Edits to a nanobody against an actinomycete antibiotic biosynthesis monooxygenase

The starting design is a 125-residue nanobody (VHH) modelled against an antibiotic biosynthesis monooxygenase from Actinomycetes. All structures and effects described here come from computation, and none has been measured. Residues are numbered sequentially along each chain, without an antibody numbering scheme.

Target sequence: MSGEVRVLVHHHAEEPEEIRRAYHEVSSALAGVPGMLGNELLESVAGRPGFVVLSRWRDLRSFLAWEQGAEHRRSTAPLRPYQDRDLPVPYAIYQVSAAY

Starting design: QVQLVESGGGSVQAGGSLRLSCAASGKTYSIFKLGWFRQAPGKEREGVAALIVLDGSTYYADSVKGRFTVSLDNAKNTVYLQMNSLKPEDTALYYCAAIVGLFEEALDPDEYDYWGQGTQVTVSA

In silico complex, binder last:
């Protein structure tokens, strides 16, 4: 847990089902990505409407290696149009500092 | 909500060097990638060099590898392009640009969110 990385990317669409479909398409293509521990689609139940894709990574290096690679562009293409660019920053990257 | 201002352009003879600067201001903490682009008269804007702010990883177009170096001074929020061994074909208007999202192609100008106004580089034969 310590040293692991969480990447959160905010998404929004007029039709929420578009994001759900795109998420399943992307996630089905992510099997075997080195250092990826898993991912989730989180739907807002209060506050800003929309979704967060939360991915979990063994370390920052693993995430950056994937983000920099050519294969990720192909794999994430269905979701990228839905990134919530109305936010000042549509993403956040955290390192796990503590866990219980 | 990022502003980018380029400087350092000018005229040099082939084989010469120039260093371009790009000062970033505003919500600079939001920047994920910084890139340099160029556009020669009658041509499409093209990617030259880029870096990932978080770890300093760099990308270069094949035409400039070994001659150009991109770097970042985080304390000054300034990205640089050191251009060595300049050729007449490097003549162009050079732009600084920034990406604030994830998963975007580093050298594709259509992927960049914020742009500077450009600085002219002219290389004489």
């Amino acid at each position: 847990m310590s040293g692991e990385v969480r990447v959160l990317v905010h998404h929004h669409a007029e039709e929420p089902e578009e994001i759900r479909r795109a998420y399943h398409e992307v996630s089905s293509a992510l099997a075997g990505v080195p250092g990826m521990l898993g991912n989730e689609l989180l739907e807002s139940v209060a506050g800003r409407p929309g979704f967060v894709v939360l991915s979990r990574w063994r370390d920052l290096r693993s995430f950056l290696a994937w983000e920099q690679g050519a294969e990720h562009r192909r794999s994430t293409a269905p979701l990228r149009p839905y990134q919530d660019r109305d936010l000042p920053v549509p993403y956040a990257i955290y390192q796990v500092s503590a866990a219980y | 909500q990022v502003q980018l201002v380029e400087s350092g352009g000018g005229s040099v003879q082939a084989g010469g060097s120039l260093r371009l600067s790009c000062a970033a201001s505003g919500k600079t903490y939001s920047i994920f990638k910084l890139g340099w682009f160029r556009q020669a008269p009658g041509k499409e804007r093209e990617g030259v060099a880029a870096l990932i702010v978080l770890d300093g990883s760099t990308y270069y177009a094949d035409s400039v590898k070994g001659r150009f170096t991109v770097s970042l001074d985080n304390a000054k929020n300034t990205v640089y392009l050191q251009m060595n061994s300049l050729k007449p074909e490097d003549t162009a208007l050079y732009y600084c640009a920034a990406i604030v999202g994830l998963f975007e192609e580093a050298l594709d100008p259509d992927e960049y969110d914020y742009w500077g106004q450009g600085t002219q580089v002219t290389v004489s034969a």

All three binding loops meet the target. In CDR1, Y29 and S30 rest on target V89, F32 lies against E67 and Y91, and K33 forms a salt bridge with E67. CDR2 covers the target's helical residues L60, L64 and Q68. In CDR3, L102 contacts target Q83 and Y91, while F103 sits among V9, F63, E67, H72, T76 and R80. Four acidic CDR3 residues pair with target arginines: E104 and D113 with R85, and E105 and E111 with R73.

Each mutant is made from, and compared with, the working design, meaning the best so far. Edits always refer to binder residues.

1. Y59I replaces a CDR2 tyrosine that lies against target Q68. With it in place, the binder plausibly binds about as well in the model, and the starting design is retained. I59 has no lasting target contact, while binder D108 gains a salt bridge with R73. The tyrosine's contact appears dispensable here, or else the new bridge offsets its loss.

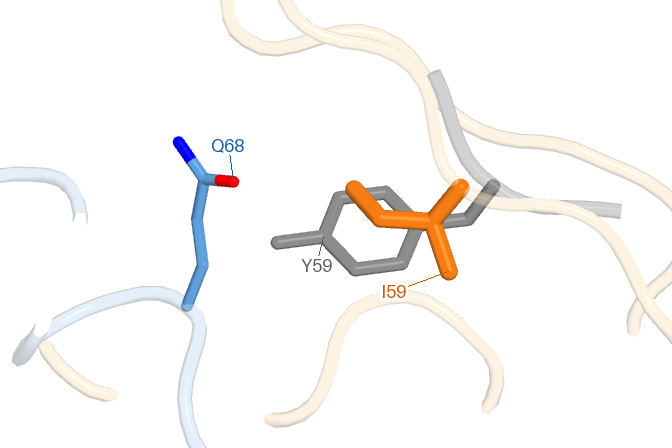
Y59I beside target Q68, with the old side chain in gray, the new one in orange and target residues in blue. Throughout, dashed lines are the polar contacts of just the one model drawn; the text counts only contacts that most of the models share.

2. S30T, I31H and L54N alter residues that respectively contact target V89, graze Y91, and cover L60 and L64. The mutant is predicted to grip the target far more loosely. It has no reliable modelled placement. A polar asparagine may be a poor partner for two leucines, but the three effects cannot be separated.

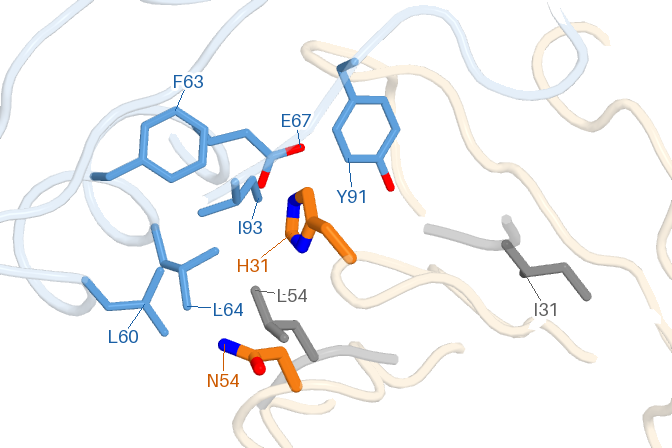
L54N and I31H with target L60, F63, L64, E67, Y91 and I93.

3. Y29D, F32V and L54A change the residues lying on target V89, on E67 and Y91, and on L60 and L64. Introducing them lowers predicted affinity. The binder's position becomes uncertain. All three remove nonpolar surface, a likely shared cause.

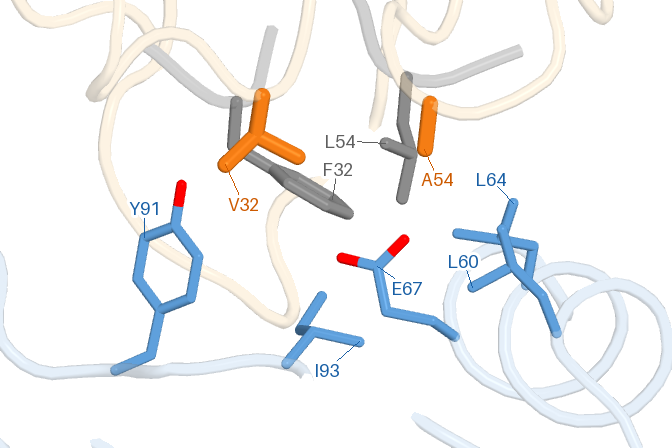
F32V and L54A with target L60, L64, E67, Y91 and I93.

4. K33R, E104Y and D113N each alter a salt bridge, the first with target E67 and the other two with R85. The computed result is much better binding, and this mutant becomes the working design. R33 keeps the bridge to E67, and N113 rests against R85. Y104 lies along R80, Q83 and R85 and hydrogen bonds to the last two. Binder Y29 loses V89, and F103 loses its R80 contact and its backbone bond to E67. A ring that covers long polar side chains while bonding to them may suit this patch better than charge pairing, although no single edit can be credited from this mutant.

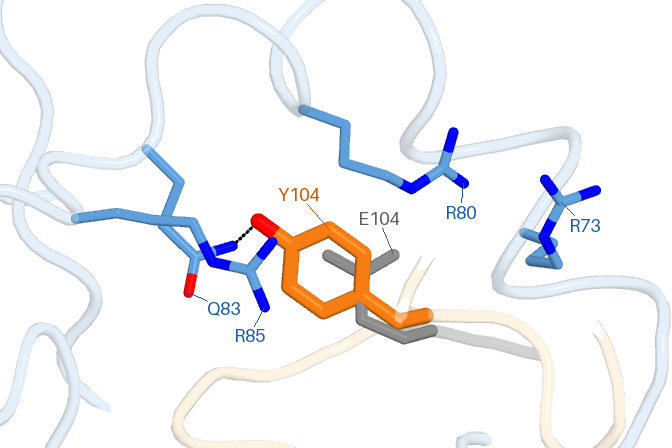
E104Y with target R73, R80, Q83 and R85.

5. S57Y replaces a CDR2 serine that hydrogen bonds to target Q68. Once it is made, the binder is expected to grip more tightly, and the edit is carried forward. Y57 packs against Q68, and binder F103 regains its backbone bond to E67. The broad ring probably covers the glutamine more effectively than serine can.

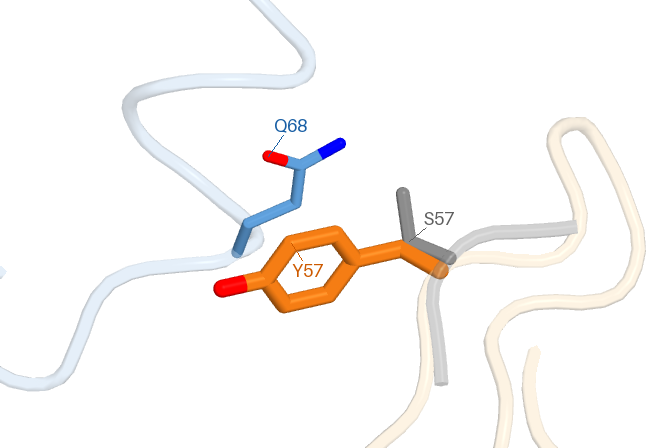
S57Y beside target Q68.

6. I52Q, F103N and Y104Q replace the isoleucine on target Q68, the phenylalanine now among F63, W66, E67, H72 and T76, and the tyrosine on R80, Q83 and R85. Together they sharply lower predicted affinity. Q52 only brushes the target. N103 retains backbone bonds to E67 and R80 but packs only against T76, and Q104 makes a backbone bond to R73. Binder L54 also loses L60, and Y59 loses Q68. Backbone bonds apparently cannot make up for so much lost packing.

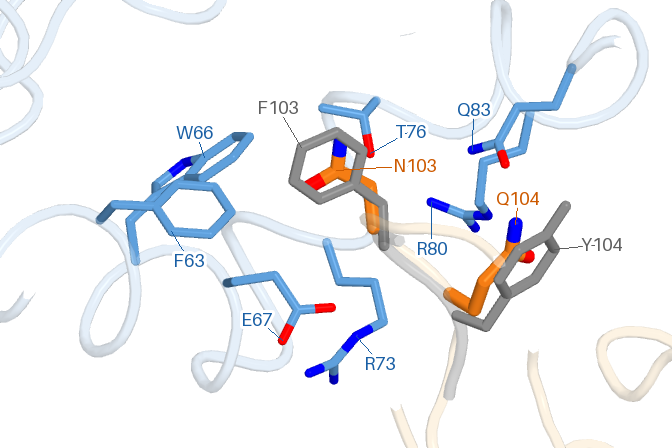
F103N and Y104Q with target F63, W66, E67, R73, T76, R80 and Q83.

7. Y57R, V100E and L102R affect the ring on target Q68, a valine skimming P88 to Y91, and a leucine set against V9, F63 and Y91. With these in place, the binder plausibly binds far worse by prediction. No dependable arrangement of the complex emerges. Placing a charge in the nonpolar surroundings of position 102 is one possible cause.

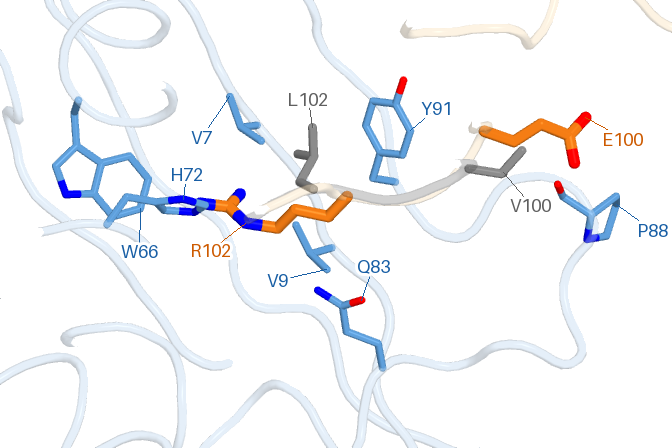
L102R and V100E with target V7, V9, W66, H72, Q83, P88 and Y91.

8. F32L changes only the CDR1 ring that lies against target E67 and Y91. The modelled grip is far looser. The binder no longer settles in a well-defined position. Leucine is also hydrophobic, which suggests that the size and flat shape of phenylalanine matter here.

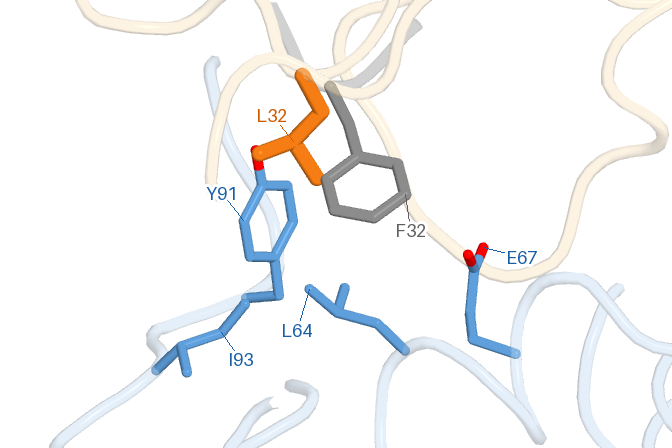
F32L with target L64, E67, Y91 and I93.

9. F32I, Y57K and Y104E replace the rings on target E67 and Y91, on Q68, and on R80, Q83 and R85. Introducing them greatly reduces computed affinity. The binding geometry is unresolved. The result agrees with mutants 5 and 8 on the value of aromatic packing, without apportioning the loss.

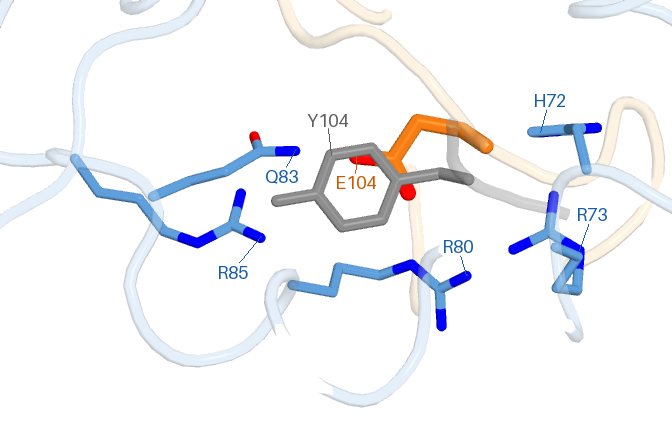
Y104E with target H72, R73, R80, Q83 and R85.

10. G101Y adds a side chain at a CDR3 glycine that lightly touches target Q83 and Y91. The model indicates much worse binding. Y101 packs against R85 and P90, and binder F103 gains contacts with V9, H72 and R80, while L102 loses F63 and Y104 no longer packs against Q83. The contacts alone do not explain so large a drop. Glycine may allow a loop shape that tyrosine disturbs.

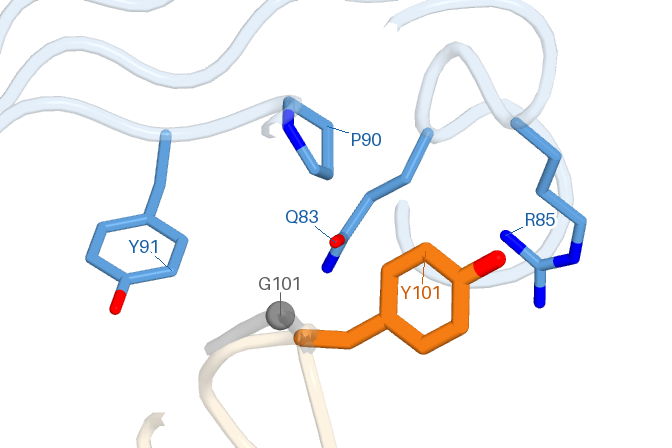
G101Y with target Q83, R85, P90 and Y91.

11. I52L, Y104G and E111D alter the contact with target Q68, the ring on R80, Q83 and R85, and a residue that now only grazes R80. The mutant is expected to hold the target far more loosely. All three new residues make only marginal contact. Binder Y59 loses Q68 and L102 loses F63, while Y29 regains V89 and D108 pairs with R73. Removing the side chain at 104 probably contributes.

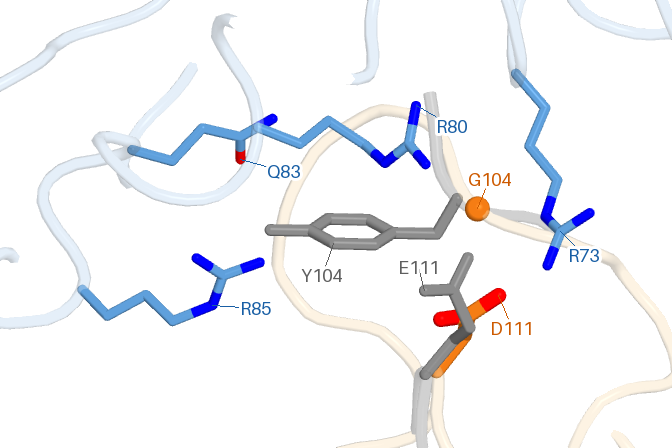
Y104G and E111D with target R73, R80, Q83 and R85.

12. Y104L alone replaces the tyrosine that covers target R80, Q83 and R85. It lowers predicted affinity. L104 only skims E67, H72, R80 and R85, and new contacts from binder F32, V100 and F103 do not compensate. Hydrophobic bulk seems insufficient without tyrosine's ring and hydrogen bonds.

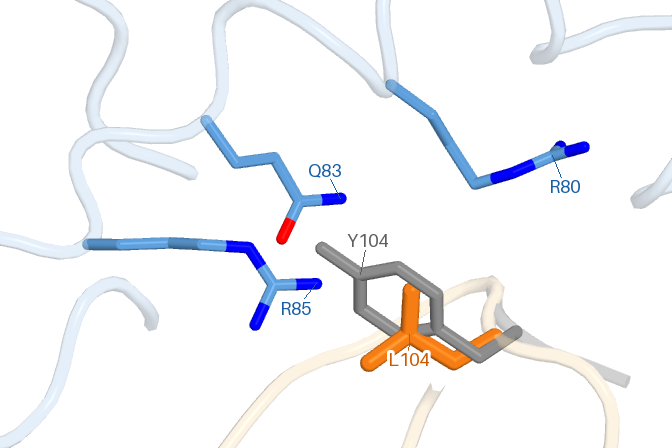
Y104L with target R80, Q83 and R85.

13. Y57S, Y104P and N113D change the rings on target Q68 and on R80, Q83 and R85, along with an asparagine now marginally touching R85. With these edits, binding is plausibly far worse in the model. The binder cannot be placed with confidence. Y57S undoes the edit of mutant 5, and proline both removes the ring at 104 and may distort CDR3.

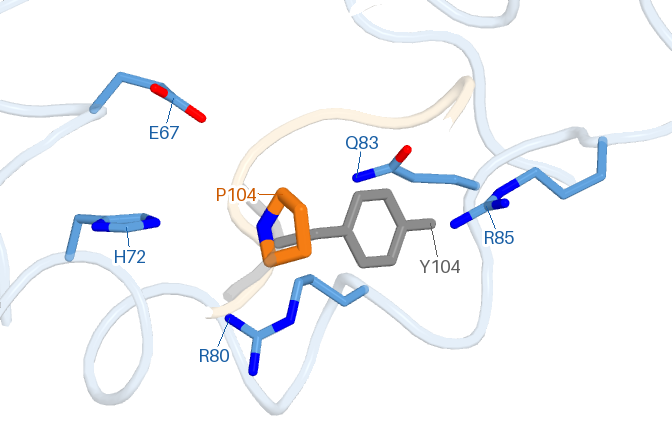
Y104P with target E67, H72, R80, Q83 and R85.

14. Y104S puts a small hydroxyl-bearing residue in place of the tyrosine on target R80, Q83 and R85. The predicted grip is looser. S104 makes only glancing contact with E67, H72 and R73. Together with mutant 12, this suggests that the position needs reach, a flat surface and hydrogen bonding in one side chain.

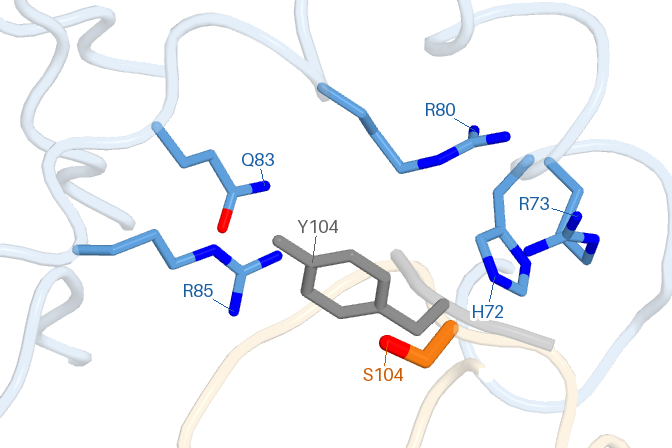
Y104S with target H72, R73, R80, Q83 and R85.

15. S30I, L54Y and D55V replace a serine on target V89 with a backbone bond to Y91, the leucine on L60 and L64, and an aspartate that touches L64 and bonds to Q68. Introducing them steeply lowers computed affinity. No trustworthy placement results. The bulkier residues at 30 and 54 may crowd the interface, and valine cannot supply a side-chain hydrogen bond.

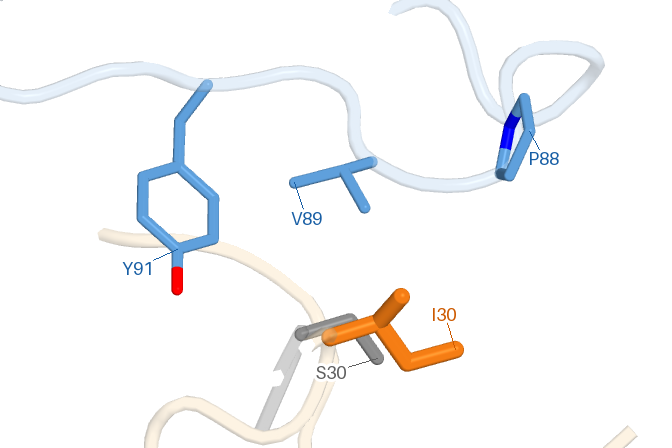
S30I with target P88, V89 and Y91.

16. Y29D, F32W and Y57V change a tyrosine now grazing target V89 and Y91, the ring on E67 and Y91, and the ring on Q68. The mutant is predicted to bind far worse. D29 makes no persistent contact, V57 still meets Q68, and binder V100 gains V89. W32 spreads over F63, L64, E67, Y91 and I93 and hydrogen bonds to E67. These wider contacts do not account for the decline, and tryptophan's own effect is not isolated.

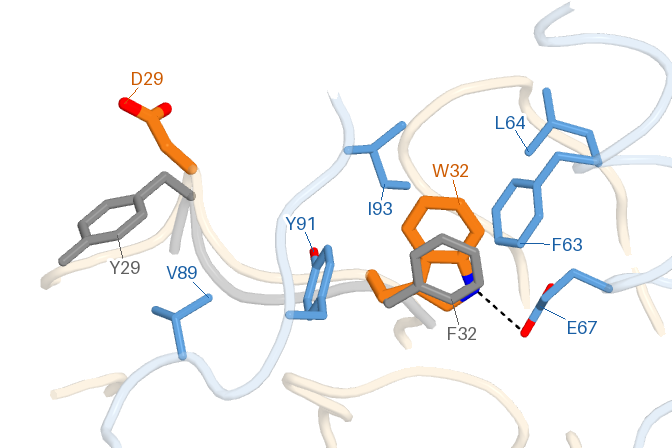
F32W and Y29D with target F63, L64, E67, V89, Y91 and I93.

The best design overall is mutant 5, which carries K33R, S57Y, E104Y and D113N. It is predicted to bind far better than the starting design, and its interface is modelled with moderate confidence.

Final design: QVQLVESGGGSVQAGGSLRLSCAASGKTYSIFRLGWFRQAPGKEREGVAALIVLDGYTYYADSVKGRFTVSLDNAKNTVYLQMNSLKPEDTALYYCAAIVGLFYEALDPDEYNYWGQGTQVTVSA

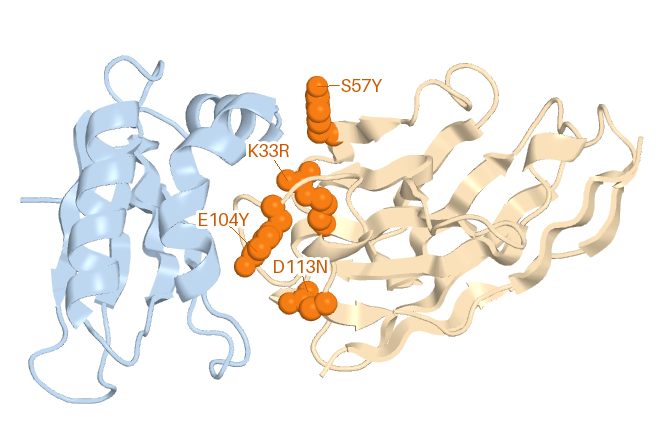
The whole final complex, with the target in pale blue, the binder in pale orange and side chains that differ from the start as orange spheres.

For this target, the predictions favor aromatic side chains at three binder positions, each supported by single edits: phenylalanine at 32 against target E67 and Y91, tyrosine at 57 against Q68, and tyrosine at 104 across R80, Q83 and R85. They also favor glycine over tyrosine at 101.

The remaining preferences rest on combined edits and modelled contacts. Binder L102 and F103 supply nonpolar packing around target V9, F63, W66 and Y91, while L54 covers L60 and L64. A small residue at 30 lies on V89, and I52 and D55 meet Q68. A basic residue at 33 pairs with E67, and an acidic one at 105 pairs with R73. Position 59 tolerates isoleucine, at least in the starting design.

The predictions disfavor replacing the key rings with smaller side chains, putting polar or charged residues into the nonpolar contacts, and adding bulk at 101, even when it creates new contacts.